The starting design was a 117-residue nanobody directed at a response regulator receiver domain protein from Acetobacteraceae, and it had no well-defined position on that target. All structures were computed, and each mutation's effect was judged from how a predictive model rated the interface, with nothing measured.

Target sequence: MVAHLPDDDTQPTILVVEDETVVRMVTVAMLEDMGFRAEEAANANAAIACLNPARGRPRAVLLDINVPGAQGRDMVSEIRAVWPDLPVVIASGADPEELRLRFRGRQQIDILPKPYANAELRDALGRLGL

Starting nanobody: QVQLQESGGGLVQAGGSLRLSCAASGSLSGFDIVGWYRQAPGKQRELVAVIYRTKKKYADSVKGRFTISRDNAKNTVYLQMDSLRPEDTAVYYCNAFKVPSIEDQYWGQGTQVTVSS

Predicted complex (target, then binder):
């Protein structure tokens, strides 16, 4: 009898979209320390490929909006065309106030200025319910 | 200002081993990430190995052959390179920085590794 087996979905997955290998590696390590699994994408097209419904829904996306292939694209809308209402943390070195204006009115978006540390990443995810 | 100095490079036959050292003039424990890159003639610099806390990551081309370690007490990072191949020939650079800022990173001058067939 297996009626008491726990649900295997205990470690939610975050998709990390970041082109710099070392920054991406550290970010993944931070997320793993917090109890998440991480999927990695180094460019815009890879990020969209990772969102394929056959691969399962990530719990959120940590998105550097300046990755290769993202210029001139609305990556949040592309992500949400696949997974409506998927939470997104925008990681950027751009002016936080400019970014807040750019994403004003969009639900489940948080702005995470670069450079960030463990605590700032944890807080951003927490504000999105993670 | 922290300075990084590589040593241990040289000429070695294929199948041989080398151990690279990277000595820091200041405290290495103040850096979150330390690692090794390499640049072969006519190619872009590529990541070889990196250590962050106890976590290590390697380029696919060197997995199982190279081992990175750090000794904060000695302010030194090591790269043990075993089963060397001619395609490992490159200048090897030590790198250190405090995450998540890439602007506070430091590089050594490089040490040549030449693997003869």

Residues are numbered sequentially along each chain, without an antibody numbering scheme. Mutations always belong to the nanobody, and each round was compared with the parent sequence, the best design up to that point.

Round 1 combined I33D in CDR1 with R53Y and K57V in CDR2, and was predicted to be harmful. It added an acid and removed two positive charges, but neither design settled on the target, so no contact could explain the loss.

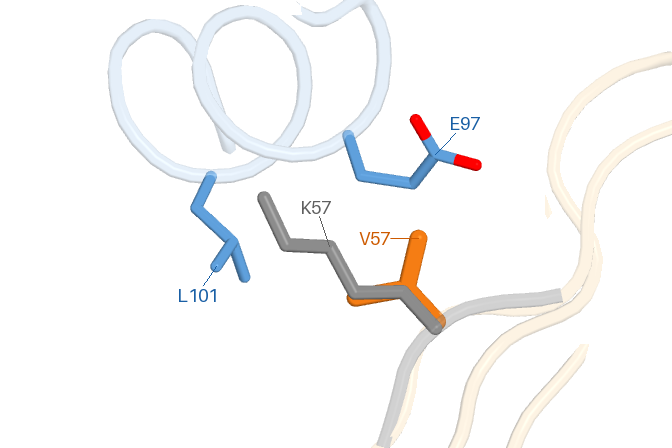
K57V near target Glu97 and Leu101, with the old side chain gray, the new one orange and target residues blue. Dashes in these pictures mark polar contacts in a single prediction; the text goes by what most predictions agree on, which may be fewer bonds.

Round 2 tried I33T, V50Y, and the CDR3 mutations V99T and I102M, for a predicted loss. Three aliphatic side chains gained hydroxyl groups, and the nanobody's placement remained uncertain.

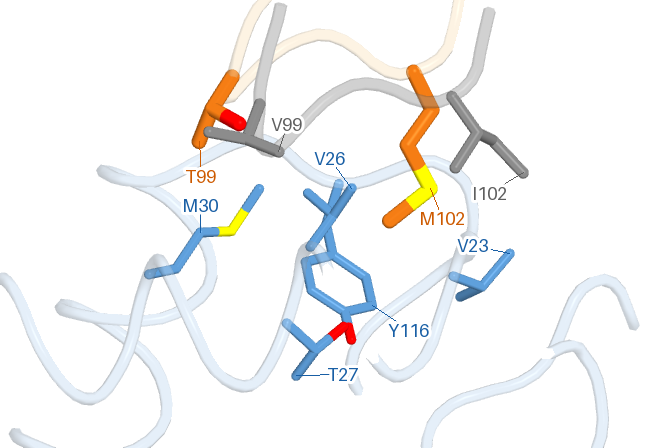
I102M and V99T with target Val23, Val26, Thr27, Met30 and Tyr116.

In round 3, I33F, K55G, V99I and P100I were expected to hurt. A more hydrophobic set of loops still produced no reliable complex to interpret.

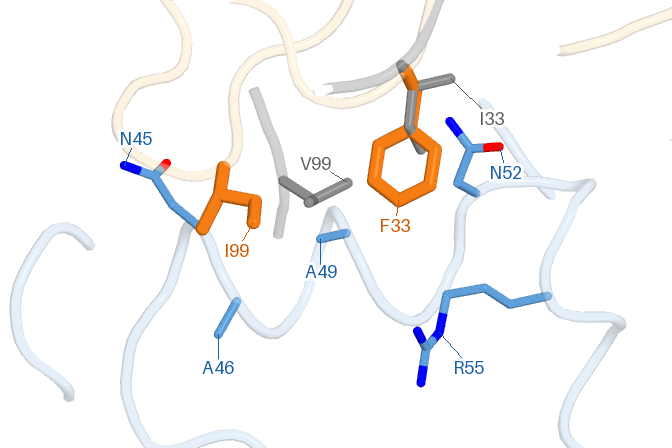
I33F and V99I with target Asn45, Ala46, Ala49 and Asn52.

Round 4 brought Y52F, K55R and P100S, which together were predicted to be harmless but no help. The two conservative CDR2 mutations and the removal of a CDR3 proline left the binding site unresolved.

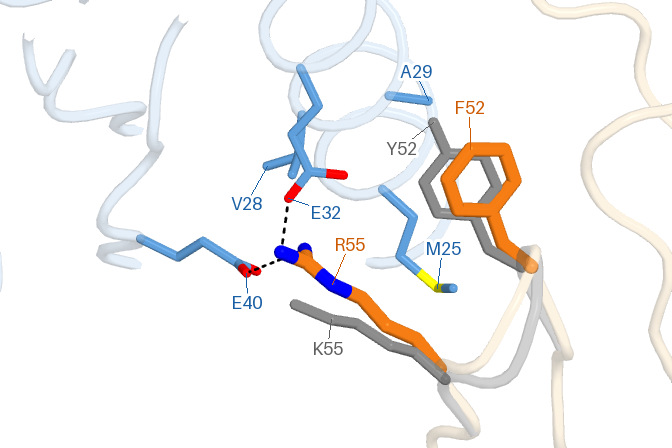
Y52F and K55R with target Met25, Val28, Ala29, Glu32 and Glu40.

Round 5 joined Y52F and K55R to F97Q in CDR3, and the variant was predicted to bind far better. A defined complex appeared. The nanobody's Phe52 lay against Met25, Val26 and Ala29, a nonpolar face of a target helix, while its Arg55 rested on Ala29 and formed a salt bridge with Glu32. Gln97 only grazed the target's Val22.

Since the two CDR2 mutations had not sufficed in round 4, replacing Phe97 probably mattered, perhaps by clearing a bulky ring out of the way, although it was never tested alone. This variant became the parent sequence.

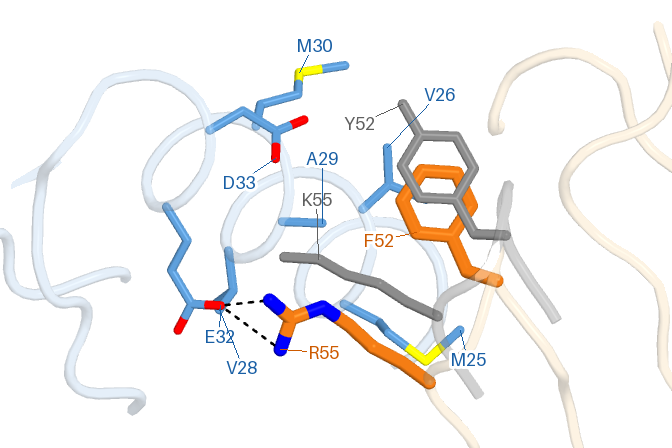
Y52F and K55R with target Met25, Val26, Ala29, Glu32 and Asp33.

Round 6 introduced F52I, R55F and P100L, with a large predicted loss. The defined complex disappeared. Isoleucine lacked the broad ring that Phe52 had laid on the helix, and phenylalanine could not pair with the target's Glu32. Pro100, which had covered target Val23 and Val26, was replaced too, so the cause could not be singled out.

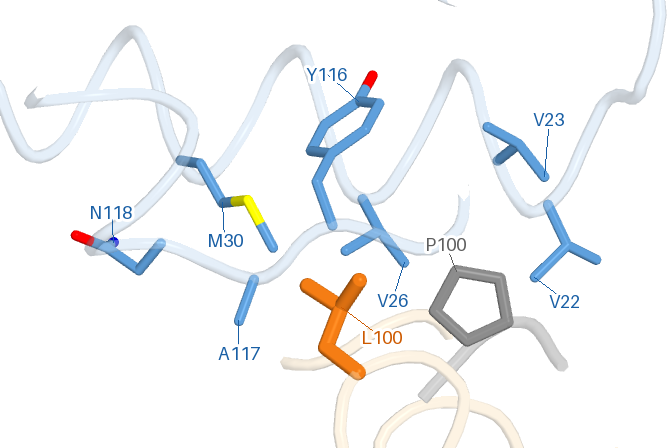
P100L with target Val22, Val23, Val26, Met30 and Tyr116.

In round 7, V34L, P100S and S101N were predicted to be helpful. Ser100 gave up the proline's contacts, and positions 34 and 101 had no lasting contact before or after. However, the nanobody's unchanged Ile102 now leaned on target Val22 and Val23. Removing the rigid proline may have let CDR3 present a different hydrophobic side chain to the helix. All three mutations were carried forward.

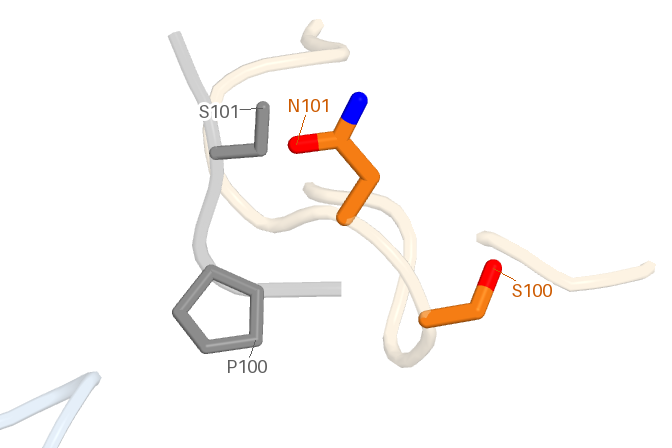
P100S and S101N, with no target residue close enough to be drawn.

The round 8 variant, carrying V50L, R53S and Q97Y, was predicted to bind far worse. It could no longer be placed reliably. In the parent sequence, Val50 had touched target Met25, Arg53 had formed a salt bridge with Asp33, and Gln97 had sat against Val22. Serine could not supply that charge, and larger side chains at 50 and 97 may have crowded the helix.

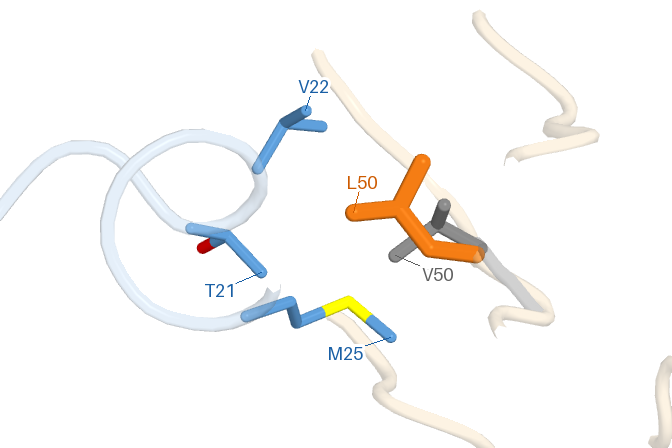
V50L with target Thr21, Val22 and Met25.

Round 9 tested F52M, R53Y, Q97F and V99I, which were expected to hurt badly. Again no clear complex formed. The mutations removed the ring over target Met25, Val26 and Ala29, took away the charge facing Asp33, and enlarged a side chain that had just reached Val26. They also restored Phe97, and no design with an aromatic residue there had yet found a settled position.

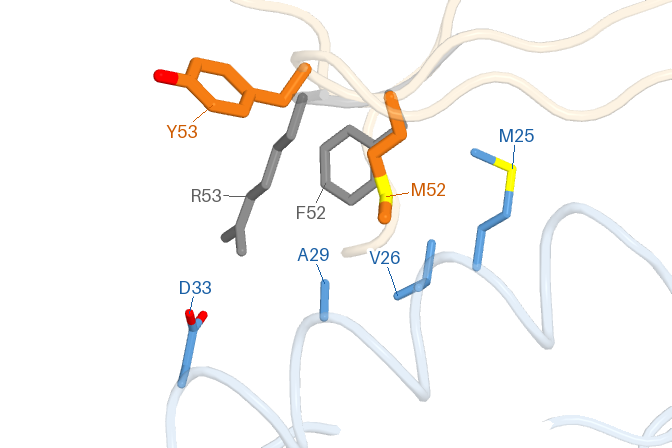
F52M and R53Y with target Met25, Val26, Ala29 and Asp33.

Round 10, with R53E, R55Q, K57Y and I102V, gave a large predicted loss. The nanobody's Arg53, Arg55 and Lys57 had paired with target Asp33, Glu32 and Glu40, respectively. All three positive charges were removed, one became an acid likely to repel Asp33, and the side chain covering Val22 and Val23 was shortened. The model no longer placed the nanobody with any certainty, plausibly because the charge match was gone.

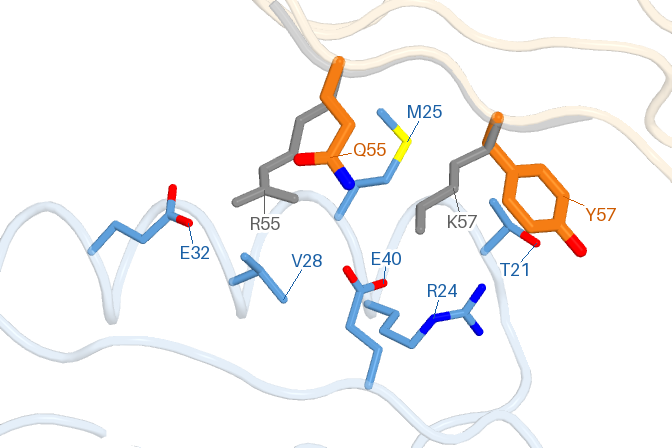
K57Y and R55Q with target Thr21, Arg24, Met25, Glu32 and Glu40.

In round 11, V50A, F52L, R53K and I102F were predicted to be very harmful. The complex survived, with altered contacts. Ala50 still touched target Met25, but Leu52 kept only Met25 of the ring's three partners. Lys53 merely brushed Asp33, suggesting that charge alone could not replace arginine's reach and forked hydrogen bonding. Phe102 left Val22 and Val23 for Val26 and Met30.

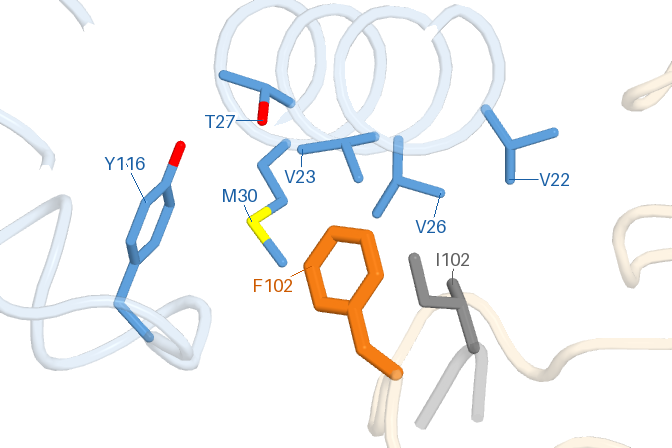
I102F with target Val22, Val23, Val26, Met30 and Tyr116.

Round 12 combined F52Y, Q97A, N101R and I102L, and was predicted to bind much worse. The nanobody shifted on the target. Tyr52 lost target Val26, Leu102 moved to Val26 and Tyr116, Val99 met Met30, and Arg101 skimmed Ala117. Meanwhile the target's Val22 lost its contacts with nanobody positions 33, 97 and 102. Uncovering it may have been costly, and Gln97 may have helped to hold the earlier arrangement.

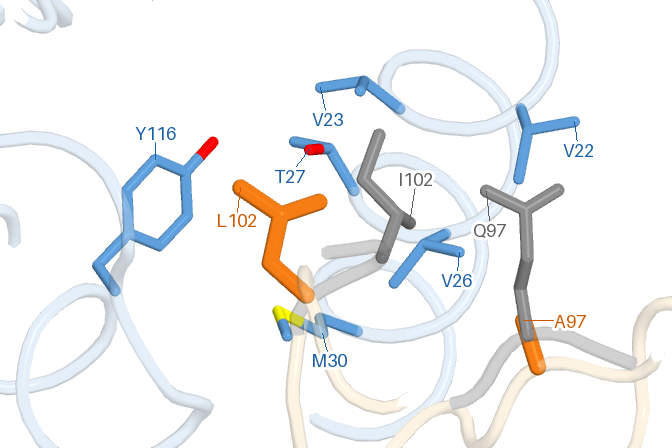
I102L and Q97A with target Val22, Val23, Val26, Met30 and Tyr116.

Round 13 made I33V, Y58F, I102L and E103N, for a predicted gain. This time Leu102 kept target Val22 and Val23 and added Val26, so leucine had probably not been the problem by itself in round 12. Val33 touched Val22, Met25 and Val26 lightly, where isoleucine had pressed on the two valines. Asn103 just reached the target's Pro115, Phe58 made no persistent contact, and the nanobody's Arg55 gained Met25. Fuller coverage of the helix was a plausible reason, and the four mutations entered the parent sequence together.

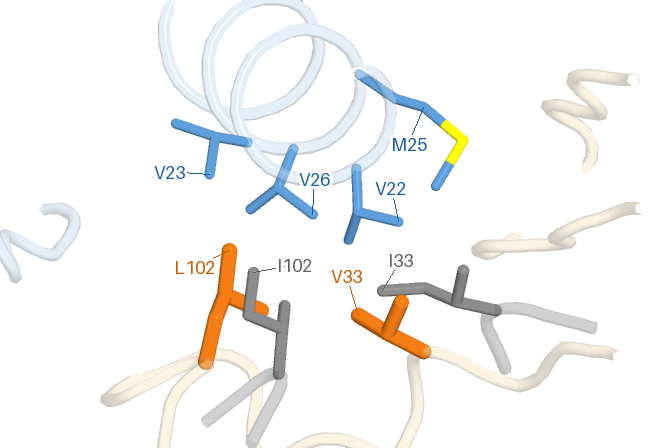
I102L and I33V with target Val22, Val23, Met25 and Val26.

In round 14, G30I, V99A and Q105H were expected to make little difference. Positions 30 and 105 stayed clear of the target, and Ala99 made glancing contacts with Val26, Tyr116 and Ala117. The nanobody's Val33 closed on target Val22, and Asn101 and Asn103 on Pro115. Its Lys57 lost both the salt bridge to Glu40 and an unfavorable approach to Arg24. These changes may have cancelled, and the parent sequence was kept.

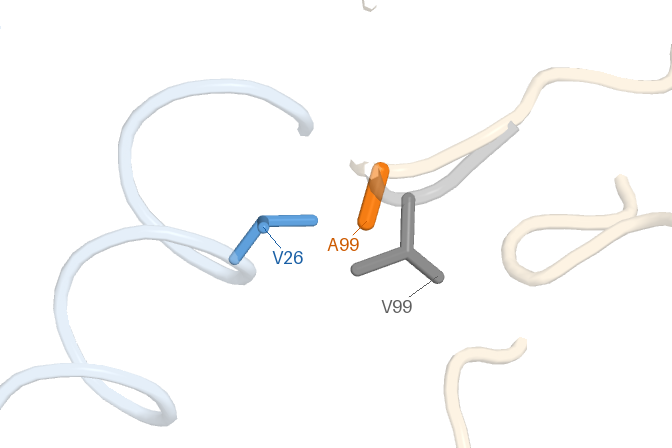
V99A with target Val26.

Round 15 tried R53F, N101G and N103D, and the predicted loss was large. The nanobody lost its defined position. Both asparagines had only skirted target Pro115, whereas Arg53 had held the salt bridge to Asp33. That made R53F the likeliest cause, though a more flexible, more acidic CDR3 could have contributed.

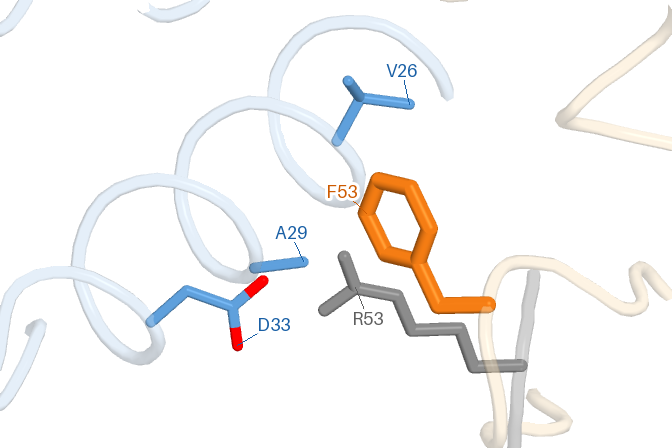
R53F with target Val26, Ala29 and Asp33.

For round 16, F52Y, K57R and V99A were predicted to be harmless, with no clear gain. Tyr52 kept all three of the ring's partners, suggesting that the hydroxyl was tolerable here. Arg57 preserved the contacts with target Thr21, Met25 and Glu40 without the close approach to Arg24, and Ala99 lightly touched Val26 and Met30. The parent sequence stayed unchanged.

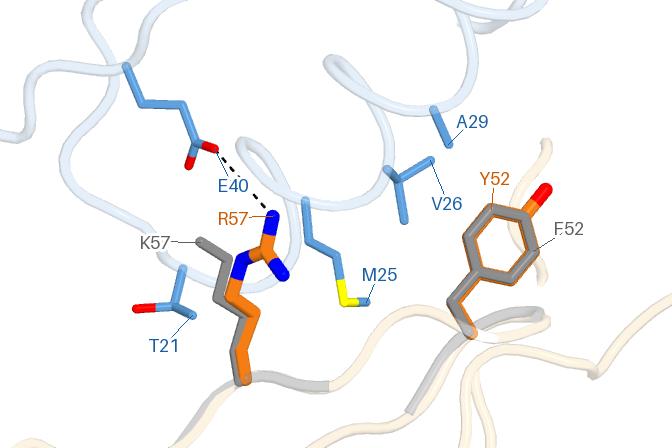
K57R and F52Y with target Thr21, Met25, Val26, Ala29 and Glu40.

Round 17 introduced S100A, L102F and N103F, which were expected to hurt considerably. Phe102 abandoned the target's three valines for Pro115, and Ala100 lost a faint contact with Ala117. Phe103 reached Val23 and Pro115, and Val99 settled on Val26, but these apparently did not compensate. As in round 11, a ring at 102 failed to stay on Val22 and Val23.

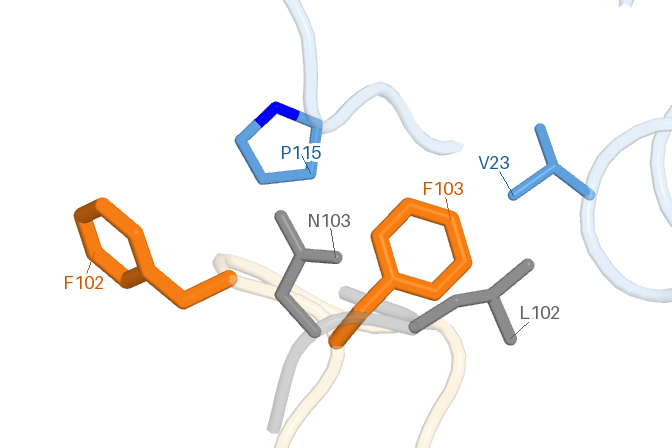
L102F and N103F with target Val23 and Pro115.

The best design was the round 13 variant, which combined the mutations of rounds 5, 7 and 13. It had a confidently modelled interface and was predicted to bind far better than the start.

Final nanobody: QVQLQESGGGLVQAGGSLRLSCAASGSLSGFDVLGWYRQAPGKQRELVAVIFRTRKKFADSVKGRFTISRDNAKNTVYLQMDSLRPEDTAVYYCNAQKVSNLNDQYWGQGTQVTVSS

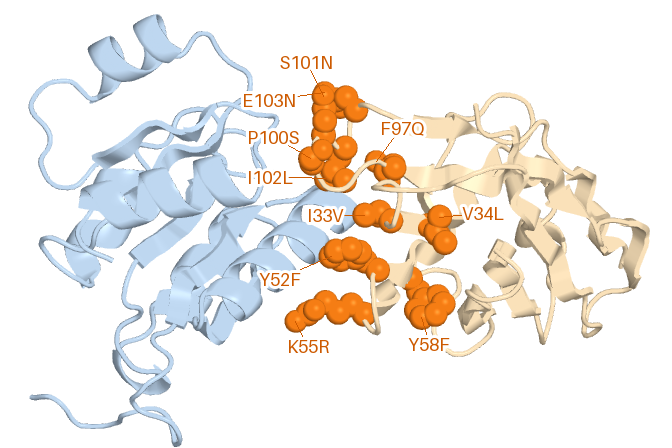
The whole final complex, with the target pale blue, the nanobody pale orange and side chains that differ from the start shown as orange spheres.

The predictions favored a binder that covers the nonpolar face of the target helix running through Thr21, Val22, Val23, Met25, Val26 and Ala29. In the nanobody, that meant an aromatic ring at 52, either phenylalanine or tyrosine, and a branched aliphatic side chain at 102, with leucine in the best design. Val50 and the framework residue Leu47 completed the cover. Around this patch, the predictions favored positive charges facing the target's acids: Arg53 for Asp33, Arg55 for Glu32, and lysine or arginine at 57 for Glu40, although that last pairing appeared less essential.

Because mutations came in groups, the cautions are inferences. Every variant that replaced Arg53, even with lysine, was predicted to bind worse. So were those with uncharged residues at 55 or 57, a nonaromatic residue at 52, or phenylalanine at 102. At 97, the predictions favored glutamine over both an aromatic ring and alanine.